# Side-chain replacements in a minibinder against a TIGR00725 family protein

Target, a TIGR00725 family protein: MEEARPLTGRYIAVVGPADAVTPDDHQYAEEVGRLLAEAGAVVLTGGHHGVMSSAARGATGAGGVAIGLLPGLDRNEGSTSHTFLLPTGLGELRNGLLVRAADAVVSVGCSWGTLSEIALARRTGVPLVLIDPWDLPEDVGDVVAGPDEALAALILRLG

Starting binder: MTEEEEKERLKRLIREALEGIIKHGPKDRPRFMRFRAFVLARIDEMTLNQLKLMIQYLRMVLKSTVKAAGVGDDPENKALLRRMRV

Predicted starting complex, target first:
């Protein structure tokens, strides 16, 4: 294979709400997942629905890999959009594992669960790119307008 | 070639790639034009490695663009894609 892909070997977490996801955020998440897979990255998520399943669908639809790290013990609680679902039994501590397993985090939308992952990325220094976030009291990462800019931001952060 | 000379070569290649994507892509592409503005605003601050990775991404986009437009066999497009193997 003579094609070099800019994110080969990278694991990128895509985080965002499981519920009450706007149509735009569903589309953003799916496009991020597709673009990451096309760029050679493995997509990591929390394994549930909403933004997580949309990103997984985008990645697998592009022939890539999506891995869901579930907080509980039952693989059947996850979205089948993922290539692999891995129960961890860590509950909320799974969010730390997800952030630490990733080379960077992309958030789409926000919820309290998403905010915890944003805070963990900020605290640990894992690069963070945000689409459609809540207003936060300080800069926590690269806020971008959409999925194409998110890809560019990741290349800049990881290059 | 010095690192700075190589960076300038790669910046020119990025600009050529962006122009090729515009030339052969759909005419009304506000999403791509926003992406282009994002890249160009930051291009002079990119490291050599960041420039190479951006070219790898743009090569994927250009290749898809010229294929969709039926001009992938155009010698000019083939030569540009070959130069983008960085």
């Amino acid at each position: 294979m003579e094609e070099a892909r800019p994110l080969t070997g990278r694991y990128i977490a895509v985080v965002g709400p499981a519920d009450a996801v706007t149509p735009d955020d569903h589309q953003y998440a799916e496009e991020v997942g597709r673009l990451l897979a096309e760029a050679g990255a493995v997509v990591l998520t929390g394994g549930h629905h909403g933004v997580m399943s949309s990103a997984a669908r985008g990645a697998t639809g592009a022939g890539g890999v999506a891995i869901g790290l579930l907080p509980g013990l039952d693989r059947n609680e996850g979205s089948t959009s993922h290539t692999f679902l891995l129960p961890t039994g860590l509950g909320e501590l799974r969010n730390g594992l997800l952030v630490r397993a990733a080379d960077a985090v992309v958030s789409v939308g926000c919820s309290w669960g998403t905010l915890s992952e944003i805070a963990l990325a900020r605290r640990t220094g894992v690069p963070l790119v945000l689409i459609d976030p809540w207003d936060l009291p300080e800069d926590v990462g690269d806020v971008v307008a959409g999925p194409d800019e998110a890809l560019a931001a990741l290349i800049l952060r990881l290059g | 070639m010095t690192e700075e000379e190589e960076k300038e070569r790669l910046k020119r290649l990025i600009r050529e790639a962006l122009e090729g994507i515009i030339k052969h892509g759909p005419k009304d592409r506000p999403r791509f034009m926003r992406f282009r503005a994002f890249v160009l605003a930051r291009i002079d601050e990119m490291t050599l490695n960041q420039l190479k990775l951006m070219i790898q991404y743009l090569r994927m986009v250009l290749k898809s663009t010229v294929k969709a437009a039926g001009v992938g066999d155009d010698p000019e497009n083939k030569a540009l894609l070959r130069r983008m193997r960085v």

All structures and changes in binding described here come from computational prediction rather than measurement.

## Design 1: R34→H and Y57→K

Replacing binder residues with R34→H and Y57→K gives a large predicted loss of affinity against the reference, the best design so far and here the starting binder. Originally, R34 on binder helix 2 forms a salt bridge with target E149, while Y57 on helix 3 covers target P6, L151 and I155. The variant cannot be placed reliably. Losing the ion pair or putting a charge on a nonpolar patch could each be responsible.

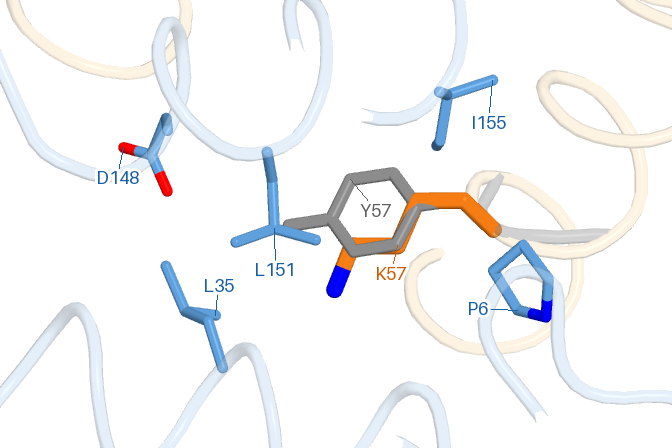
Y57→K overlaid on the reference pose, with the old side chain gray, the new one orange, and target residues including P6, L151 and I155 blue. Each close-up shows one of several predicted models, with close polar atoms joined by dashes; a bond that most other predictions lack is treated as absent in the text.

## Design 2: R34→M and M60→Y

R34→M with M60→Y is predicted to make a much looser binder. Methionine cannot reproduce the salt bridge to target E149, and tyrosine may fit poorly where the flexible M60 lies against target E38 and A39. The binding mode is uncertain, so both explanations are tentative.

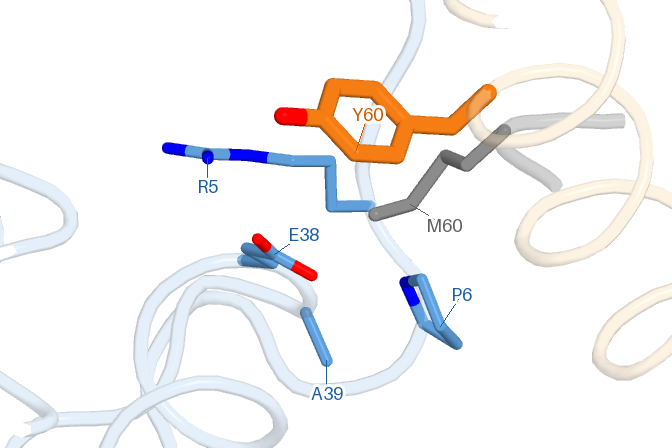
M60→Y beside target R5, P6, E38 and A39.

## Design 3: L53→G and V61→R

With L53→G and V61→R installed, the binder is expected to be far superior, and this design becomes the reference. V61 has no stable target contact, whereas the longer, positive R61 forms a salt bridge with target D148. Glycine gives up most of the leucine's contact with target P6 and I155. The new ion pair plausibly outweighs that loss, although neither replacement is tested alone and binder F35 also gains a backbone hydrogen bond to target E149.

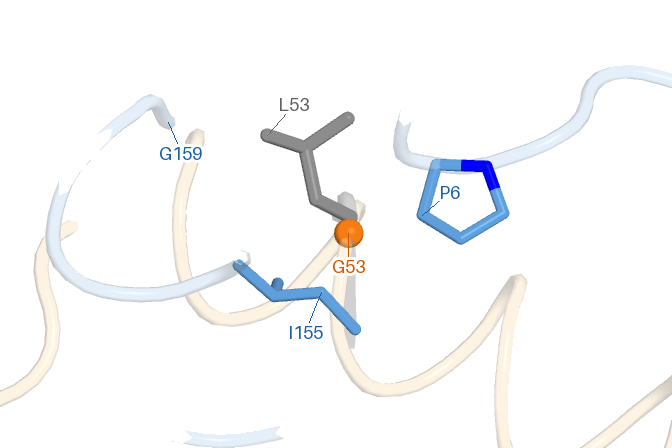
L53→G near target P6, I155 and G159.

## Design 4: F35→Y and Y57→F

Applied to the reference, F35→Y and Y57→F strongly disfavor predicted binding. Y35 rests against target D148 and E149 but loses the backbone hydrogen bond. F57 retains target L151 and I155 and adds target L35. Since that nonpolar packing survives, position 35 is the likelier source of the loss.

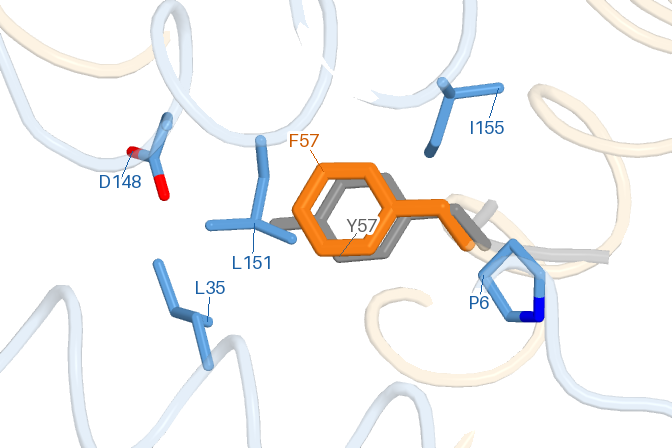
Y57→F among target L35, L151 and I155.

## Design 5: R42→L and R59→V

Compared with the reference, R42→L with R59→V is predicted to reduce affinity sharply. R42 lies against target L156, which the shorter leucine only grazes, and valine removes the salt bridge from R59 to target E3. Binder R31 also loses its pairing with target D148. Both reach and positive charge may matter on this acidic surface.

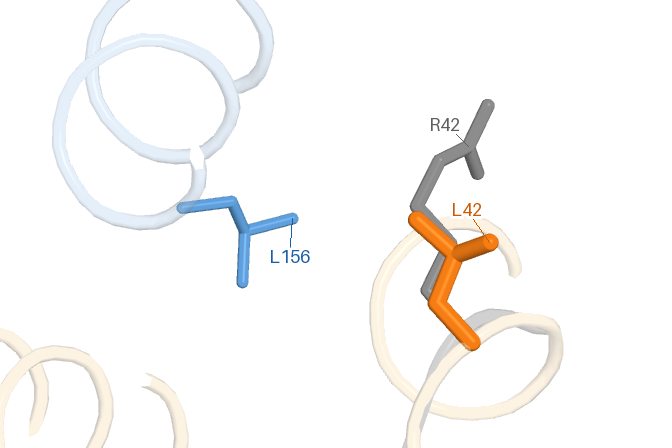
R42→L next to target L156.

## Design 6: Q50→F and M54→Y

The variant carrying Q50→F and M54→Y shows a large loss in computed affinity. In the reference, Q50 hydrogen-bonds to the backbone of target L156, and M54 fits against target A152 and L156. No dependable arrangement emerges for the variant. Phenylalanine cannot make that hydrogen bond, and two rigid rings may crowd the site.

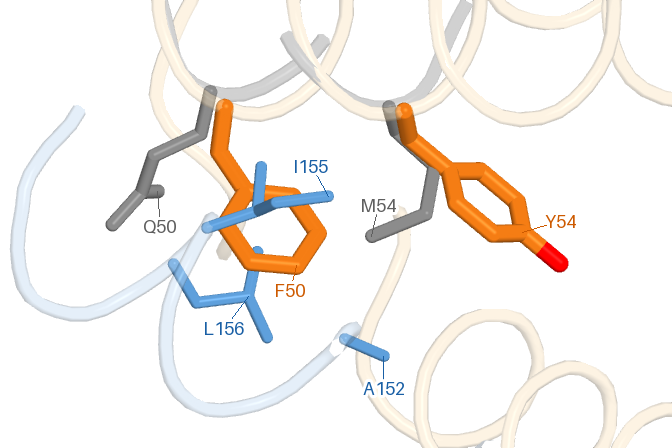
Q50→F and M54→Y overlaid on the reference pose, near target A152, I155 and L156.

## Design 7: F38→Y and R59→K

F38→Y with R59→K is predicted to make the binder neither tighter nor looser, and the reference is retained. Y38 covers the same target V144, E149 and A152 as phenylalanine, while K59 keeps the salt bridge to target E3. Preserving the ring and the positive charge appears sufficient.

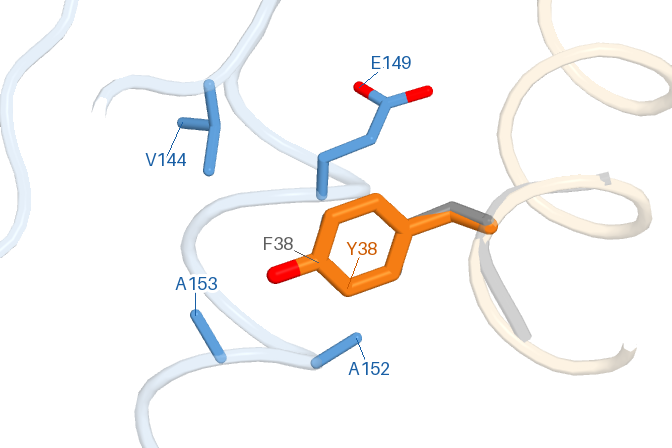
F38→Y with target V144, E149, A152 and A153.

## Design 8: F38→R and Q56→N

With F38→R and Q56→N in place, the modelled binder is far inferior. Arginine substitutes a charged chain for the ring over target V144 and A152, and asparagine shortens the side chain that meets target A4 and P6. Lost packing is a reasonable explanation, but the variant's placement is too uncertain to confirm it.

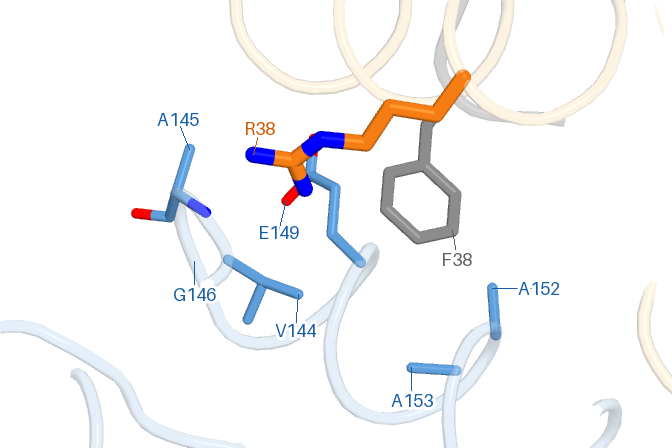
F38→R overlaid on the reference pose, beside target V144, E149 and A152.

## Design 9: F35→N and M46→Q

Introducing F35→N and M46→Q into the reference weighs heavily against predicted binding. F35 normally lies along target D148, and M46 reaches target L156 from a binder loop. Polar amides probably substitute poorly for these nonpolar side chains, though the new contacts cannot be assigned reliably.

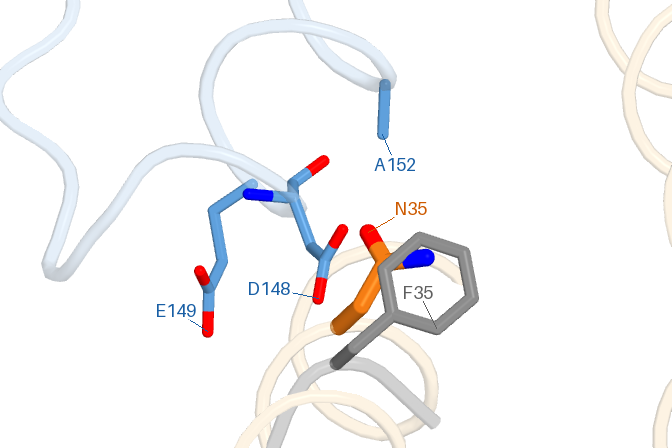
F35→N near target D148, E149 and A152.

## Design 10: Q50→M and Q56→W

Q50→M with Q56→W is predicted to lower affinity greatly relative to the reference. M50 still touches target L156 but cannot donate a hydrogen bond to its backbone. Where Q56 meets target A4 and P6, tryptophan spreads across target R5, P6, E38 and A39. Meanwhile, binder Y57 loses target I155 and binder F35 loses its hydrogen bond, suggesting that the broader local contact comes with a poorer fit elsewhere.

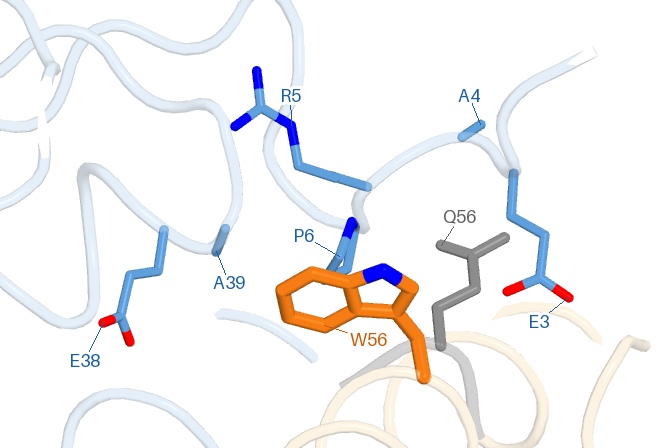
Q56→W among target A4, R5, P6, E38 and A39.

## Design 11: R31→L and F35→R

The R31→L and F35→R variant suffers a large predicted drop in affinity. Leucine abandons the salt bridges from R31 to target E31 and D148. R35 forms its own bridge to target D148, but this apparently cannot repay the loss of the original pairs and the aromatic ring. Binder R61 also comes near the like-charged R34 of the target.

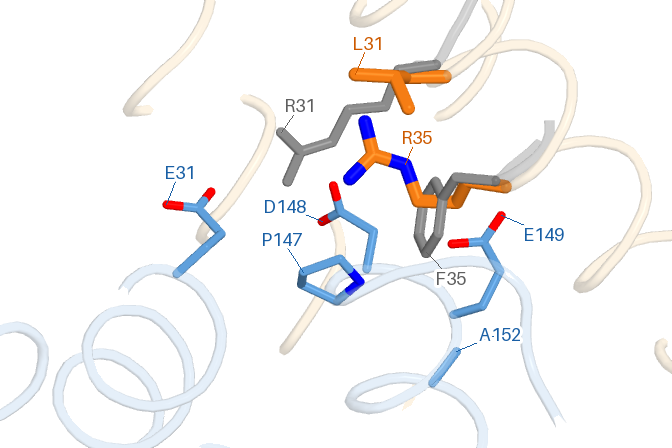
R31→L and F35→R with target E31, D148 and E149.

## Design 12: Q50→R and R85→K

Q50→R with R85→K is expected to loosen binding greatly. R50 keeps the hydrogen bond to the target backbone at L156 and adds one at target R157, while K85 gives up only a glancing contact with target E3. Binder M54 loses contact with target L156, but these changes do not readily explain so large a loss.

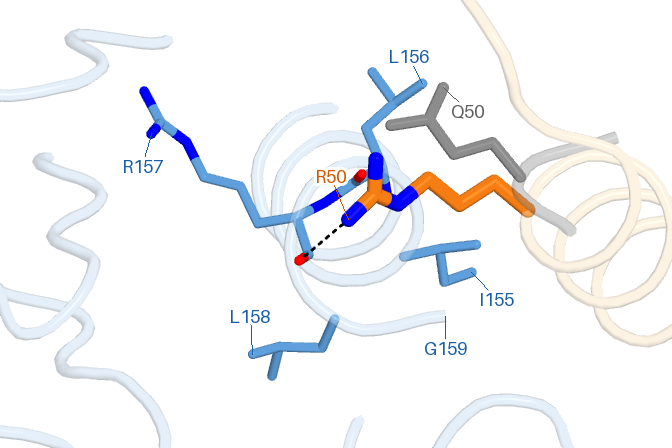
Q50→R beside target L156, R157 and G159.

## Design 13: R34→E and Y57→I

Once R34→E and Y57→I are installed, a much poorer binder is predicted. The complex is not reliably defined, but glutamate would face target E149 with repulsion in place of a salt bridge. Isoleucine, though nonpolar, may not cover target L151 and I155 as a ring does.

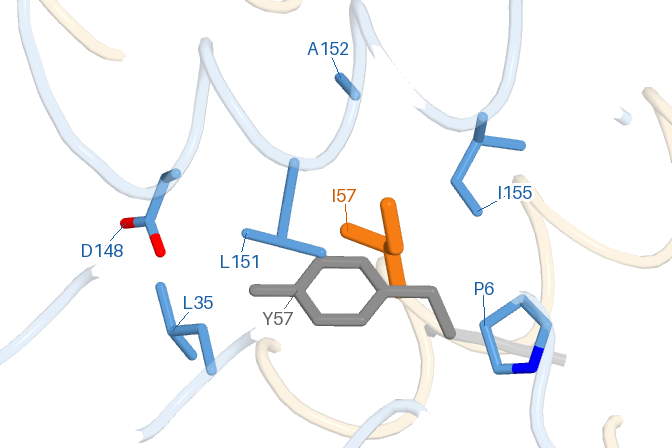
Y57→I near target P6, L151 and I155.

## Design 14: F35→K and F38→H

Applied to the reference, F35→K and F38→H are strongly unfavorable for computed binding. Both phenyl rings facing the target between V144 and A152 are removed, and no trustworthy binding mode remains. Although target D148 and E149 are acidic, this stretch seems to need nonpolar cover as well as complementary charge.

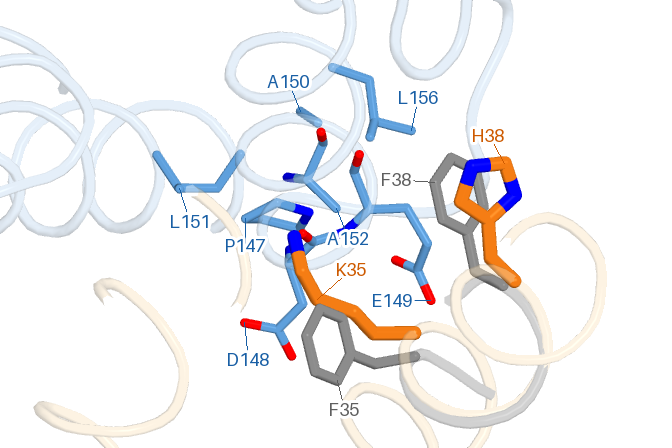
F35→K and F38→H overlaid on the reference pose, near target D148, E149 and A152.

## Design 15: G53→K and R61→Y

G53→K with R61→Y is predicted to roughly preserve affinity, and neither is carried forward. Tyrosine reduces the salt bridge with target D148 to a marginal contact, while lysine meets target P6 more fully than glycine. Binder Y57 also gains a hydrogen bond to target D148. These gains may offset the missing ion pair.

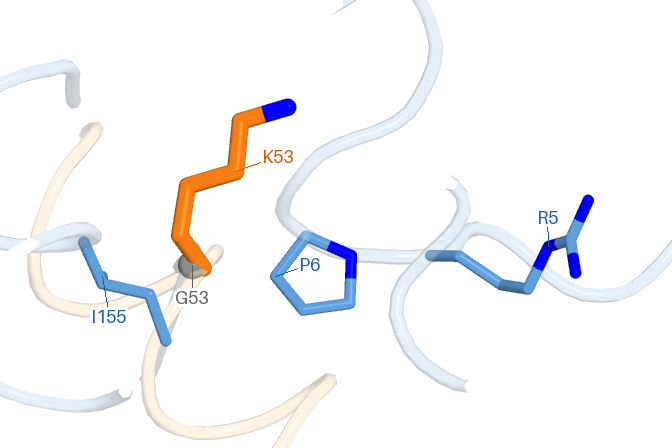
G53→K beside target R5, P6 and I155.

## Design 16: G53→L and Y57→F

The variant with G53→L and Y57→F yields a predicted gain in affinity and becomes the reference. Leucine restores the packing against target P6 and I155 that glycine largely lacks. F57 holds target L151 and I155 without tyrosine's hydroxyl, and binder M60 now reaches target P6. Fuller nonpolar coverage probably accounts for the gain, though the two contributions are not separated.

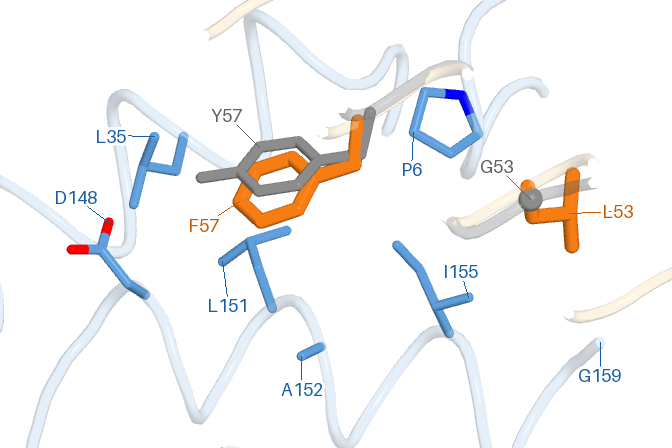
G53→L and Y57→F with target P6, L151 and I155.

## The resulting binder: Y57→F and V61→R

Design 16 is the best overall, with a confidently modelled interface and far better predicted binding than the start. Because position 53 returns to leucine, only Y57→F and V61→R remain.

Final binder: MTEEEEKERLKRLIREALEGIIKHGPKDRPRFMRFRAFVLARIDEMTLNQLKLMIQFLRMRLKSTVKAAGVGDDPENKALLRRMRV

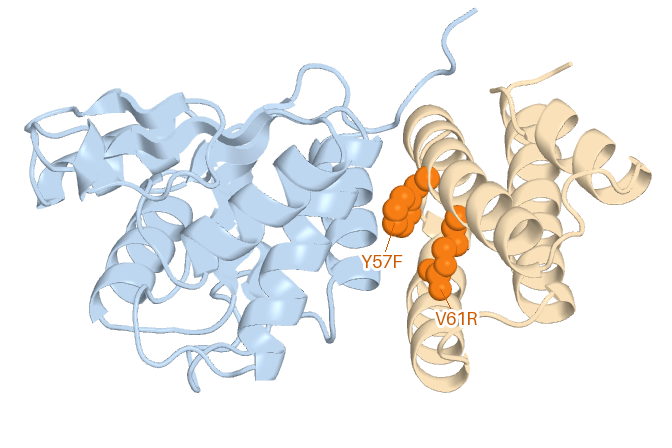
The final complex, with the target pale blue, the binder pale orange, and the side chains from Y57→F and V61→R as orange spheres.

The predictions favor a nonpolar core bordered by positive charge. On binder helix 3, L53, M54 and an aromatic residue at 57 cover target P6, L151, A152 and I155. On helix 2, phenylalanine at 35 and phenylalanine or tyrosine at 38 cover the target between V144 and A153. Binder Q50 supplies a hydrogen bond to the target backbone at L156.

Around this core, binder R31, R34 and R61 pair with the acidic group of target E31, D148 and E149, and arginine or lysine at 59 pairs with target E3. Position 61 has some latitude, since tyrosine is tolerated there alongside K53.

Because all replacements come in pairs, individual preferences remain inferences. The predictions argue against exchanging the core rings for charged or small polar groups, removing the arginines at 31 and 34, or replacing Q50. They also discourage new bulky rings at 54, 56 and 60, even where, as at 56, the ring touches more of the target.